Researcher: The target is dihydrofolate reductase from Treponema sp.

Target sequence: MKKVFLIAAYAHNHVIGSNGSIPWNIPGEQSRFRKLTTGNVVIMGRKTFDEIFQKLKKPLPGRINIIISKTKTYSDIDCYTFSTLKEAVDFSIKEFPEKNIFISGGESLYKEGISLAEKLFLTEIDLDVEGDVFFPKFCENDYEKIIEEEFTKPVSYRYLTYTRLS

Starting minibinder sequence: DEPFDNVFIEARTTSDSGDPLMVLVDVYRNDDDPSLYTQLVEAFNEDTTEYVSETVYIVASLSEVLEKVREQFGDFVITDIIRR

Modelled complex:
């Protein structure tokens, strides 16, 4: 339980994607993702993984890549595939008990995964962008909120940690 | 040098043209020879956010990881390091 986390970045209007891609590029946020996830398990949806694979031609390096898909499997690729988030989380806890588990999107996994996560590692970006994929609203009163860091370049953004109350 | 499973390094430098660069280094066990490491080096222009380069090395130690970065970028500052 204390090893299941969620990691996301979203615009001020809660957009996380547009036309199958992320509508911003913030190197510091890419670095934060690596700082948190390196050596750990990353669970993501099929579309999110396919974007990464199309760009990198490989899974995220240095992480255990777990993909949620009901229809697609991956041959000859270093990853695990499950039909449901629950199966993926249960597998990860059993097979990698020493590792943290990061639910990394897209939209449907965030909606389902918030209730499973002990901590939410969120990046809020002060942009209003058009998009068709959103980070879900959640009850902030269920969490202790900490603003870890704030930045003004290339745009204003901040790292937030929400820790679930008891 | 002690063995490790994974290392991530965040570094900063300036390109020859004066652009500020963030350099992200991922290091993990090599698939073909687990006594060695694969090192992925990505560089970004911090002002424009554009990808500048992506380079892969095979290394045996953390000392070699840092040596490859210096060979590619010259002087740099490590701003964070995560070792797992």

Modeller: All structures here are computed models, and the effects on binding are predicted from them, not measured.

Researcher: The first variant is M22W. The binder's M22, on strand 2, rests against the target's P27 and G28. What does tryptophan do?

Modeller: It is expected to reduce affinity. The variant has no reliable bound position, but the rigid ring may be too bulky to lie against that target helix.

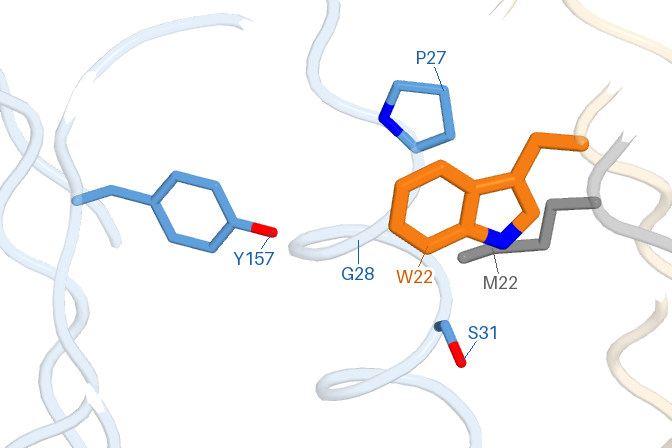
M22W, with the old side chain in gray, the new one in orange, and target residues P27, G28, S31 and Y157 in blue. Each close-up shows one of several predicted models, with close polar atoms joined by dashes; some don't hold up in repeat predictions, and the text doesn't count them.

Researcher: What about Y28L? This strand 2 tyrosine touches the target's loop at P61 and G62.

Modeller: A large loss of affinity is expected. How the leucine sits is unclear, though it probably covers the proline less well than a flat aromatic ring.

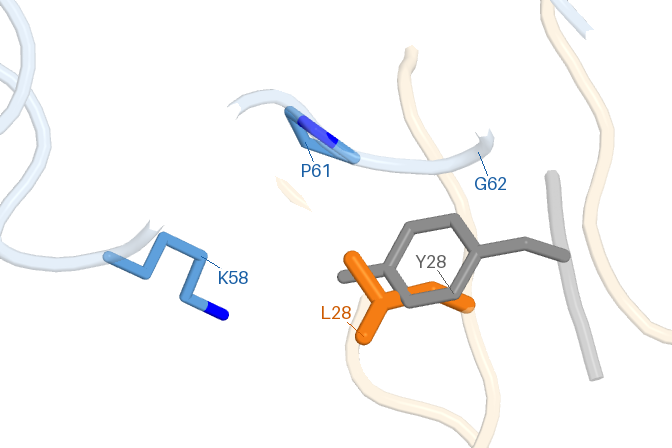
Y28L near target residues K58, P61 and G62.

Researcher: And N6Q/D26Y? N6, on strand 1, touches the target's G39 and G62, while D26, on strand 2, forms a salt bridge with its R34.

Modeller: The pair is expected to reduce affinity, and its contacts are uncertain. Losing the charge that pairs with R34 could be responsible, but the swaps can't be judged separately.

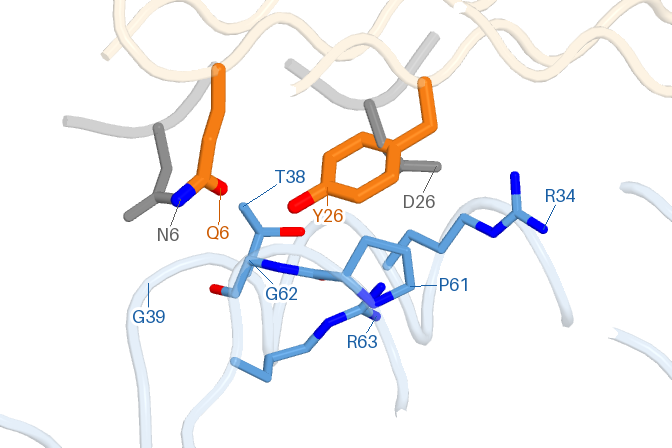
N6Q/D26Y with target residues including R34, G39 and G62.

Researcher: In E42Y/E54Q, strand 3's E42 starts out salt-bridged to the target's R34, and strand 4's E54 just grazes its K58. What follows?

Modeller: Predicted affinity falls sharply, with no dependable bound arrangement. Both swaps remove negative charge near positive target residues, which plausibly weakens the attraction.

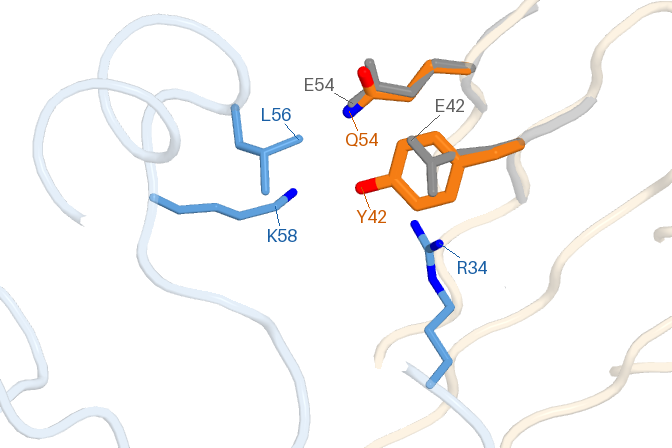
E42Y/E54Q overlaid on the earlier design's pose, with target residues R34, L56 and K58.

Researcher: How does M22D/D80W fare? M22 covers the target's P27 and G28, and D80, on strand 5, lies against its K35 in a salt bridge.

Modeller: It is expected to reduce affinity greatly. The new contacts are unresolved. A charge beside the nonpolar proline might hurt, as might leaving K35 without that aspartate.

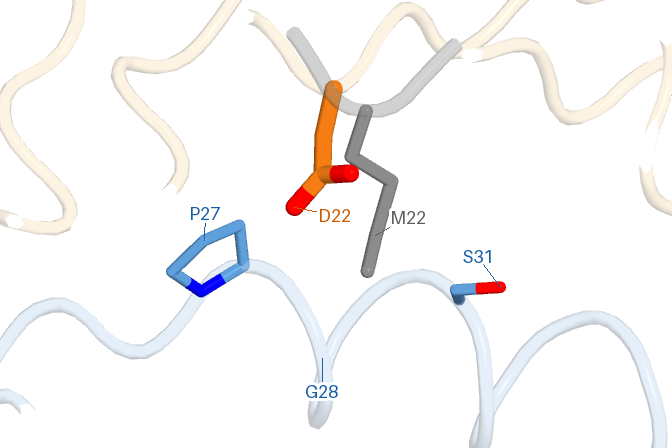
M22D with target residues P27, G28 and S31.

Researcher: What if the tyrosine against the target's P61 and G62 becomes glutamine, Y28Q?

Modeller: Much weaker binding is predicted, and the binder can't be placed with confidence. A flexible polar amide is probably a poor substitute for the ring's broad face.

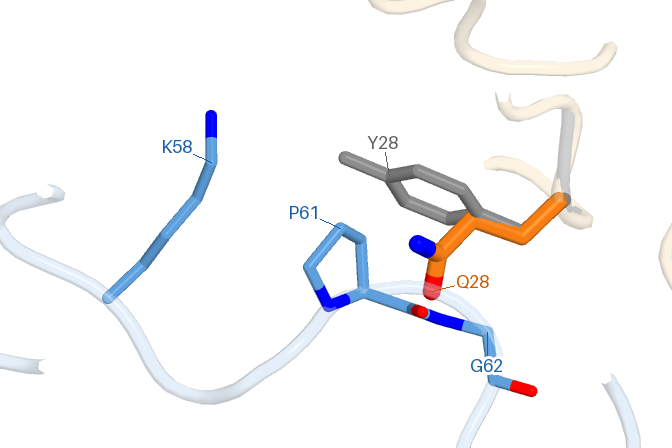
Y28Q overlaid on the earlier design's pose, with target residues K58, P61 and G62.

Researcher: Take T49Y/I82E. Loop residue T49 makes a backbone hydrogen bond to the target's N25 and touches N25, P27 and P154. I82, on strand 5, leans on the target's K35.

Modeller: Together they are expected to cut affinity steeply. No clear pose emerges. Tyrosine may crowd the loop, or glutamate may sacrifice nonpolar contact with the lysine's carbon chain.

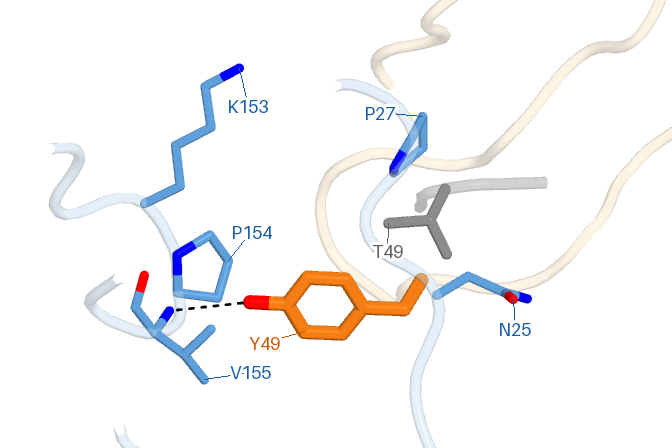
T49Y with target residues including N25, P27 and P154.

Researcher: How about Y28T, putting threonine where the ring meets the target's P61 and G62?

Modeller: Expected affinity is far lower, and the bound geometry is in doubt. Threonine suits a strand, but it is probably too short to replace the ring's contact.

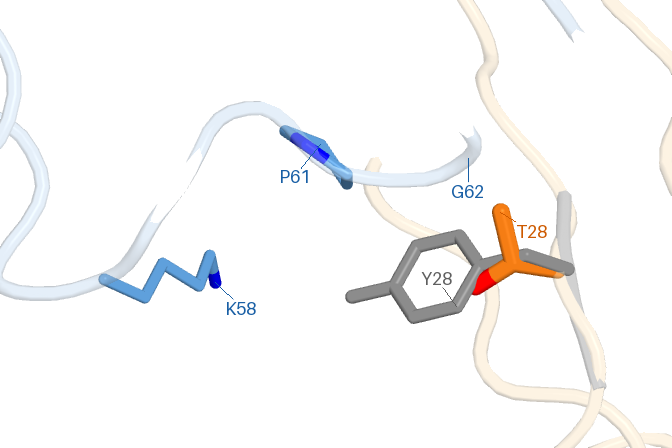
Y28T overlaid on the earlier design's pose, with target residues K58, P61 and G62.

Researcher: And V7Q, on strand 1, where valine only brushes the target's T38?

Modeller: Affinity is expected to drop. The placement is uncertain, and so faint an original contact doesn't explain the loss. The starting design remains the current lead.

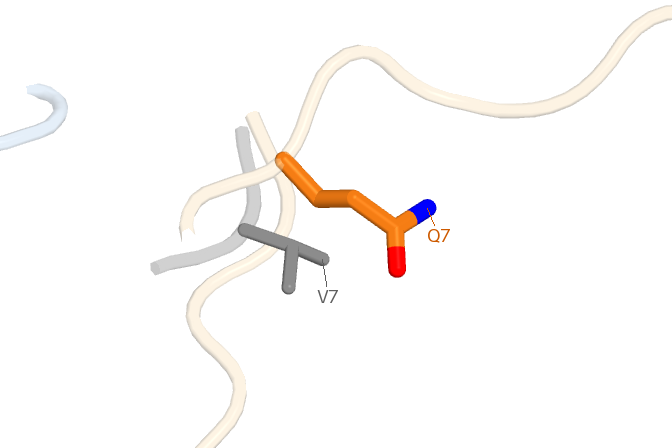
V7Q, with no target residue close enough to draw.

Researcher: What does N6Y do, replacing the asparagine beside the target's G39 and G62?

Modeller: It is expected to enhance affinity greatly and becomes the current lead. Y6 lies against the target's T38, P61 and G62, probably covering these loops better than the small asparagine. Elsewhere, the binder's D26, Y28 and I82 gain packing against the target's R34, K58 and T38 respectively, while the binder's F8 and E10 lose packing against K35, and its L24 against Q30.

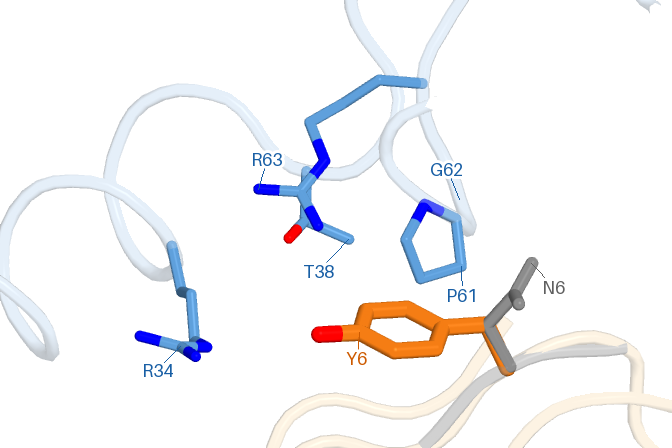
N6Y, with the old binder overlaid on the new pose, near target residues R34, T38, P61, G62 and R63.

Researcher: With Y6 kept, what comes of A60P, in a binder loop at a position with no lasting target contact?

Modeller: Predicted affinity is about the same, so the swap isn't kept. Proline makes no stable contact either, and the loop seems to tolerate its rigidity.

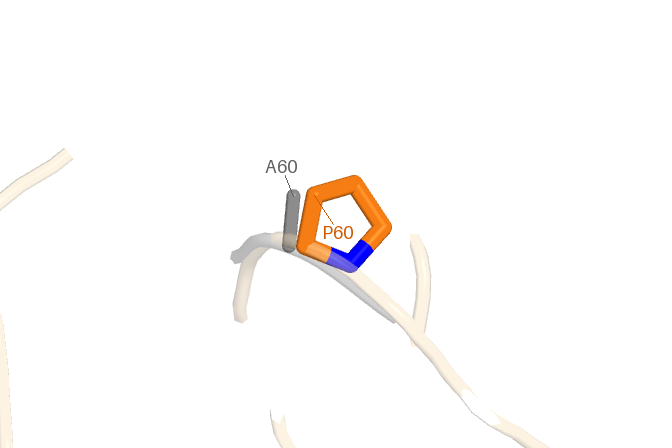
A60P, with no target residue close enough to draw.

Researcher: Consider R84Q. R84 ends strand 5, touching the target's T38 and G39 and sitting near its positively charged K99.

Modeller: This is expected to enhance affinity, and Q84 joins Y6 in the current lead. Glutamine only skims the target's T38, G39 and G62, so the gain probably comes from relieving repulsion with K99.

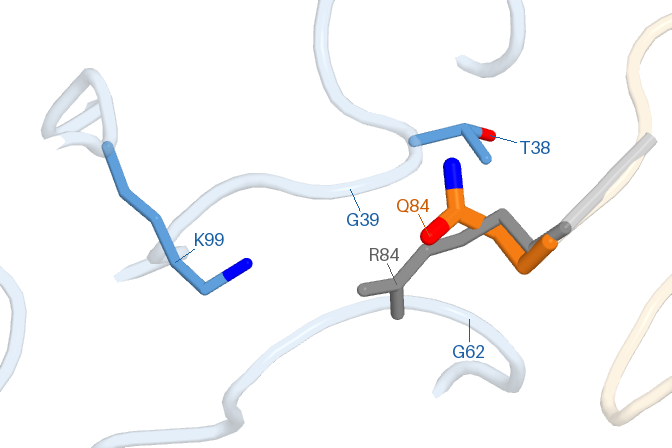
R84Q with target residues T38, G39, G62 and K99.

Researcher: What about D80Y, at the aspartate that rests on the target's K35 and pairs with its charge?

Modeller: Little change in affinity is expected, and D80 stays. Tyrosine still touches K35 but forms no salt bridge. The binder's L24 regains contact with the target's Q30, while its I82 loses contact with K35. These gains and losses may roughly cancel.

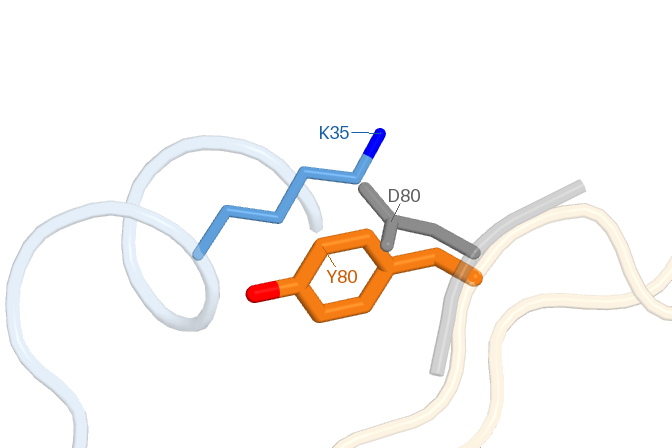
D80Y beside target residue K35.

Researcher: Now Y28W/T49G. In the current lead, Y28 meets the target's K58 and P61, while T49 hydrogen-bonds to its N25 and touches its P27 and P154. What happens?

Modeller: Affinity is expected to rise, and both swaps enter the current lead. W28 keeps the contacts with K58 and P61. G49 retains a backbone hydrogen bond to N25 but gives up threonine's other contacts, and the binder's D47 now packs against the target's K153. A broader ring may cover the proline better, or glycine may let the loop settle closer. Neither swap can be credited alone.

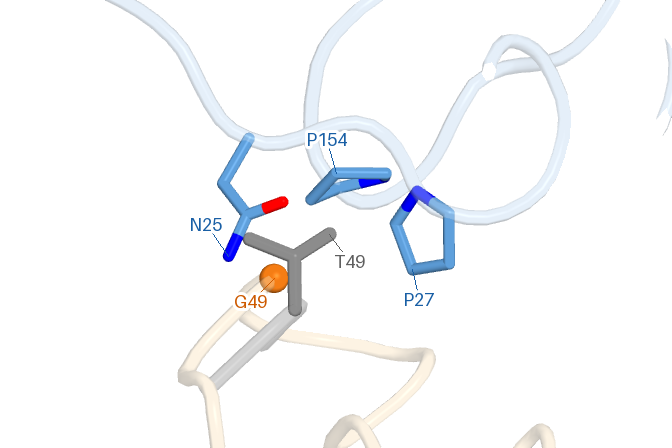
T49G with target residues N25, P27 and P154.

Researcher: And D26Q/E42R? Both original acids form salt bridges with the target's R34. D26 also lies against it, and E42 pairs with the target's K55 too.

Modeller: The variant is expected to reduce affinity severely, and it has no trustworthy pose. Removing both acids and adding a positive charge probably turns attraction into repulsion, though each swap's share is unknown.

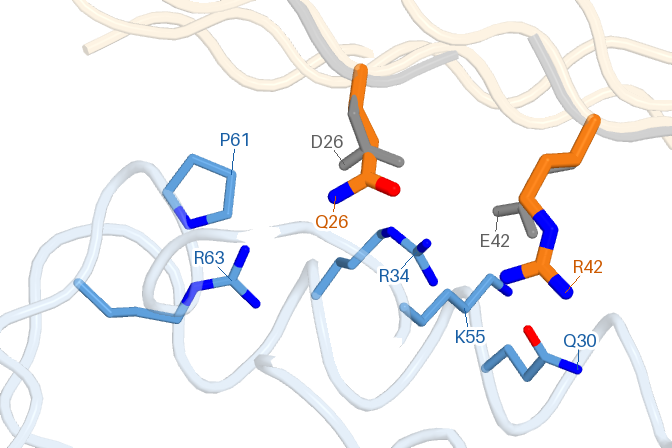
D26Q/E42R overlaid on the earlier design's pose, with target residues including R34 and K55.

Researcher: What does I82W do, where isoleucine contacts the target's K35 and T38?

Modeller: A steep fall in affinity is predicted. Tryptophan keeps T38 but loses K35, and the binder's Q84 loses its packing against T38. The large ring may fit this spot less snugly than a compact branched chain.

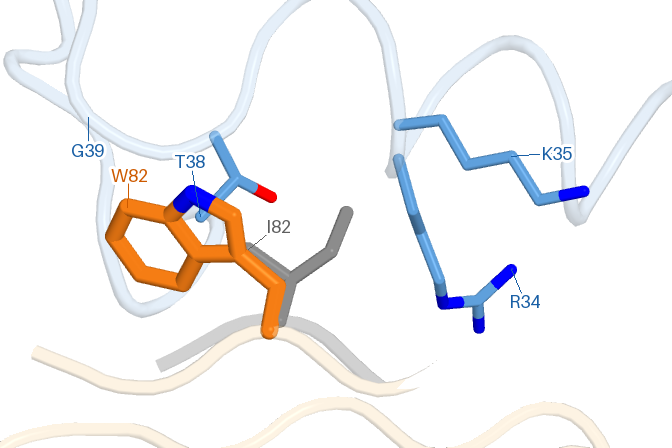
I82W with target residues R34, K35, T38 and G39.

Researcher: How about D19E, on strand 2, where aspartate has no consistent contact with the target?

Modeller: Expected affinity is essentially unchanged, so D19 stays. Glutamate keeps the charge and doesn't engage the target either, which likely explains it.

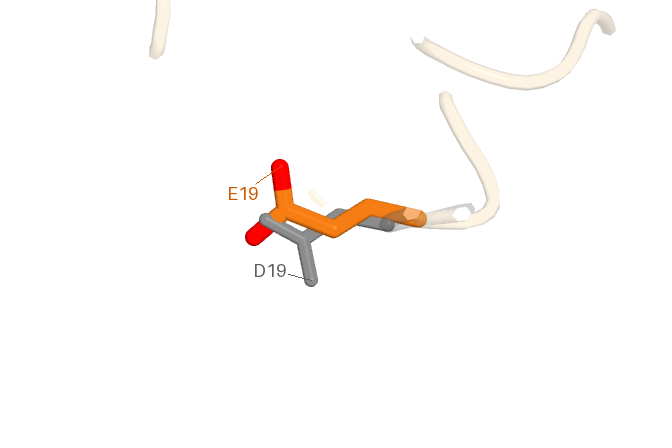
D19E, with no target residue close enough to draw.

Researcher: And T55G, on strand 4, another position without a stable target contact?

Modeller: Affinity is expected to hold about level, and the current lead stands. Glycine adds no contact, and its flexibility seems to be tolerated here.

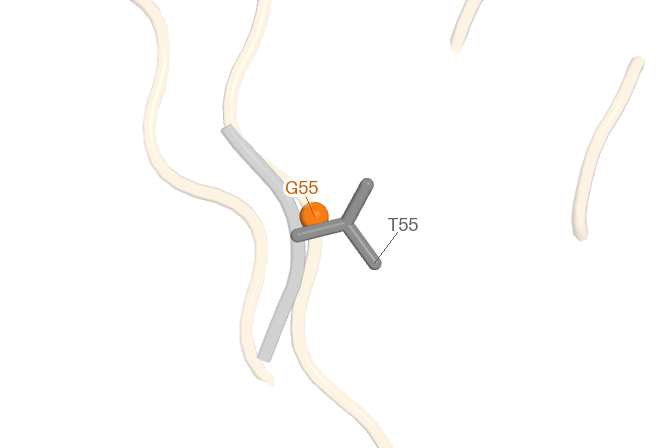
T55G, with no target residue close enough to draw.

Researcher: Which design is best overall?

Modeller: The one carrying N6Y/Y28W/T49G/R84Q. Its predicted affinity is far above the starting design's, and its interface is modelled with confidence.

Final sequence: DEPFDYVFIEARTTSDSGDPLMVLVDVWRNDDDPSLYTQLVEAFNEDTGEYVSETVYIVASLSEVLEKVREQFGDFVITDIIRQ

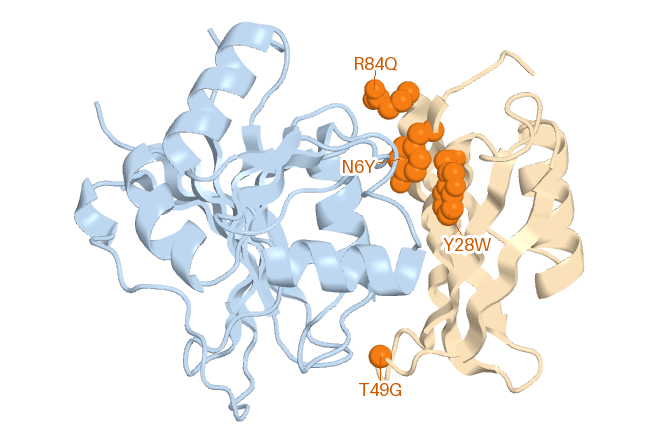
The final complex, with the target in pale blue, the binder in pale orange, and the side chains that differ from the start as orange spheres.

Researcher: So what does this target want from a binder?

Modeller: The predictions favor aromatic rings at binder positions 6 and 28, around the target's P61. Y6 also covers the target's T38 and G62 and, in the final model, hydrogen-bonds to its R63. Position 28 suits tyrosine or tryptophan, while leucine, glutamine and threonine fare much worse.

They also favor acids facing the target's positive residues: the binder's D26 and E42 at R34, E42 at K55, E10 and D80 at K35, D31 at K58 and D47 at K153. The case for D26 and E42 rests on paired swaps, that for E10, D31 and D47 on contacts alone, and position 80 accepts tyrosine.

Moderately sized nonpolar side chains appear to suit the binder's M22, over the target's P27 and G28, and its I82, against K35 and T38. The binder's F8 and F44, never varied, add packing along the target's helix. Glycine at 49 is favored in company with W28, and neutral glutamine over arginine at 84.

The predictions argue against tryptophan at 22 or 82, glutamine at 7, losing the ring at 28, and stripping away the acids around the target's R34.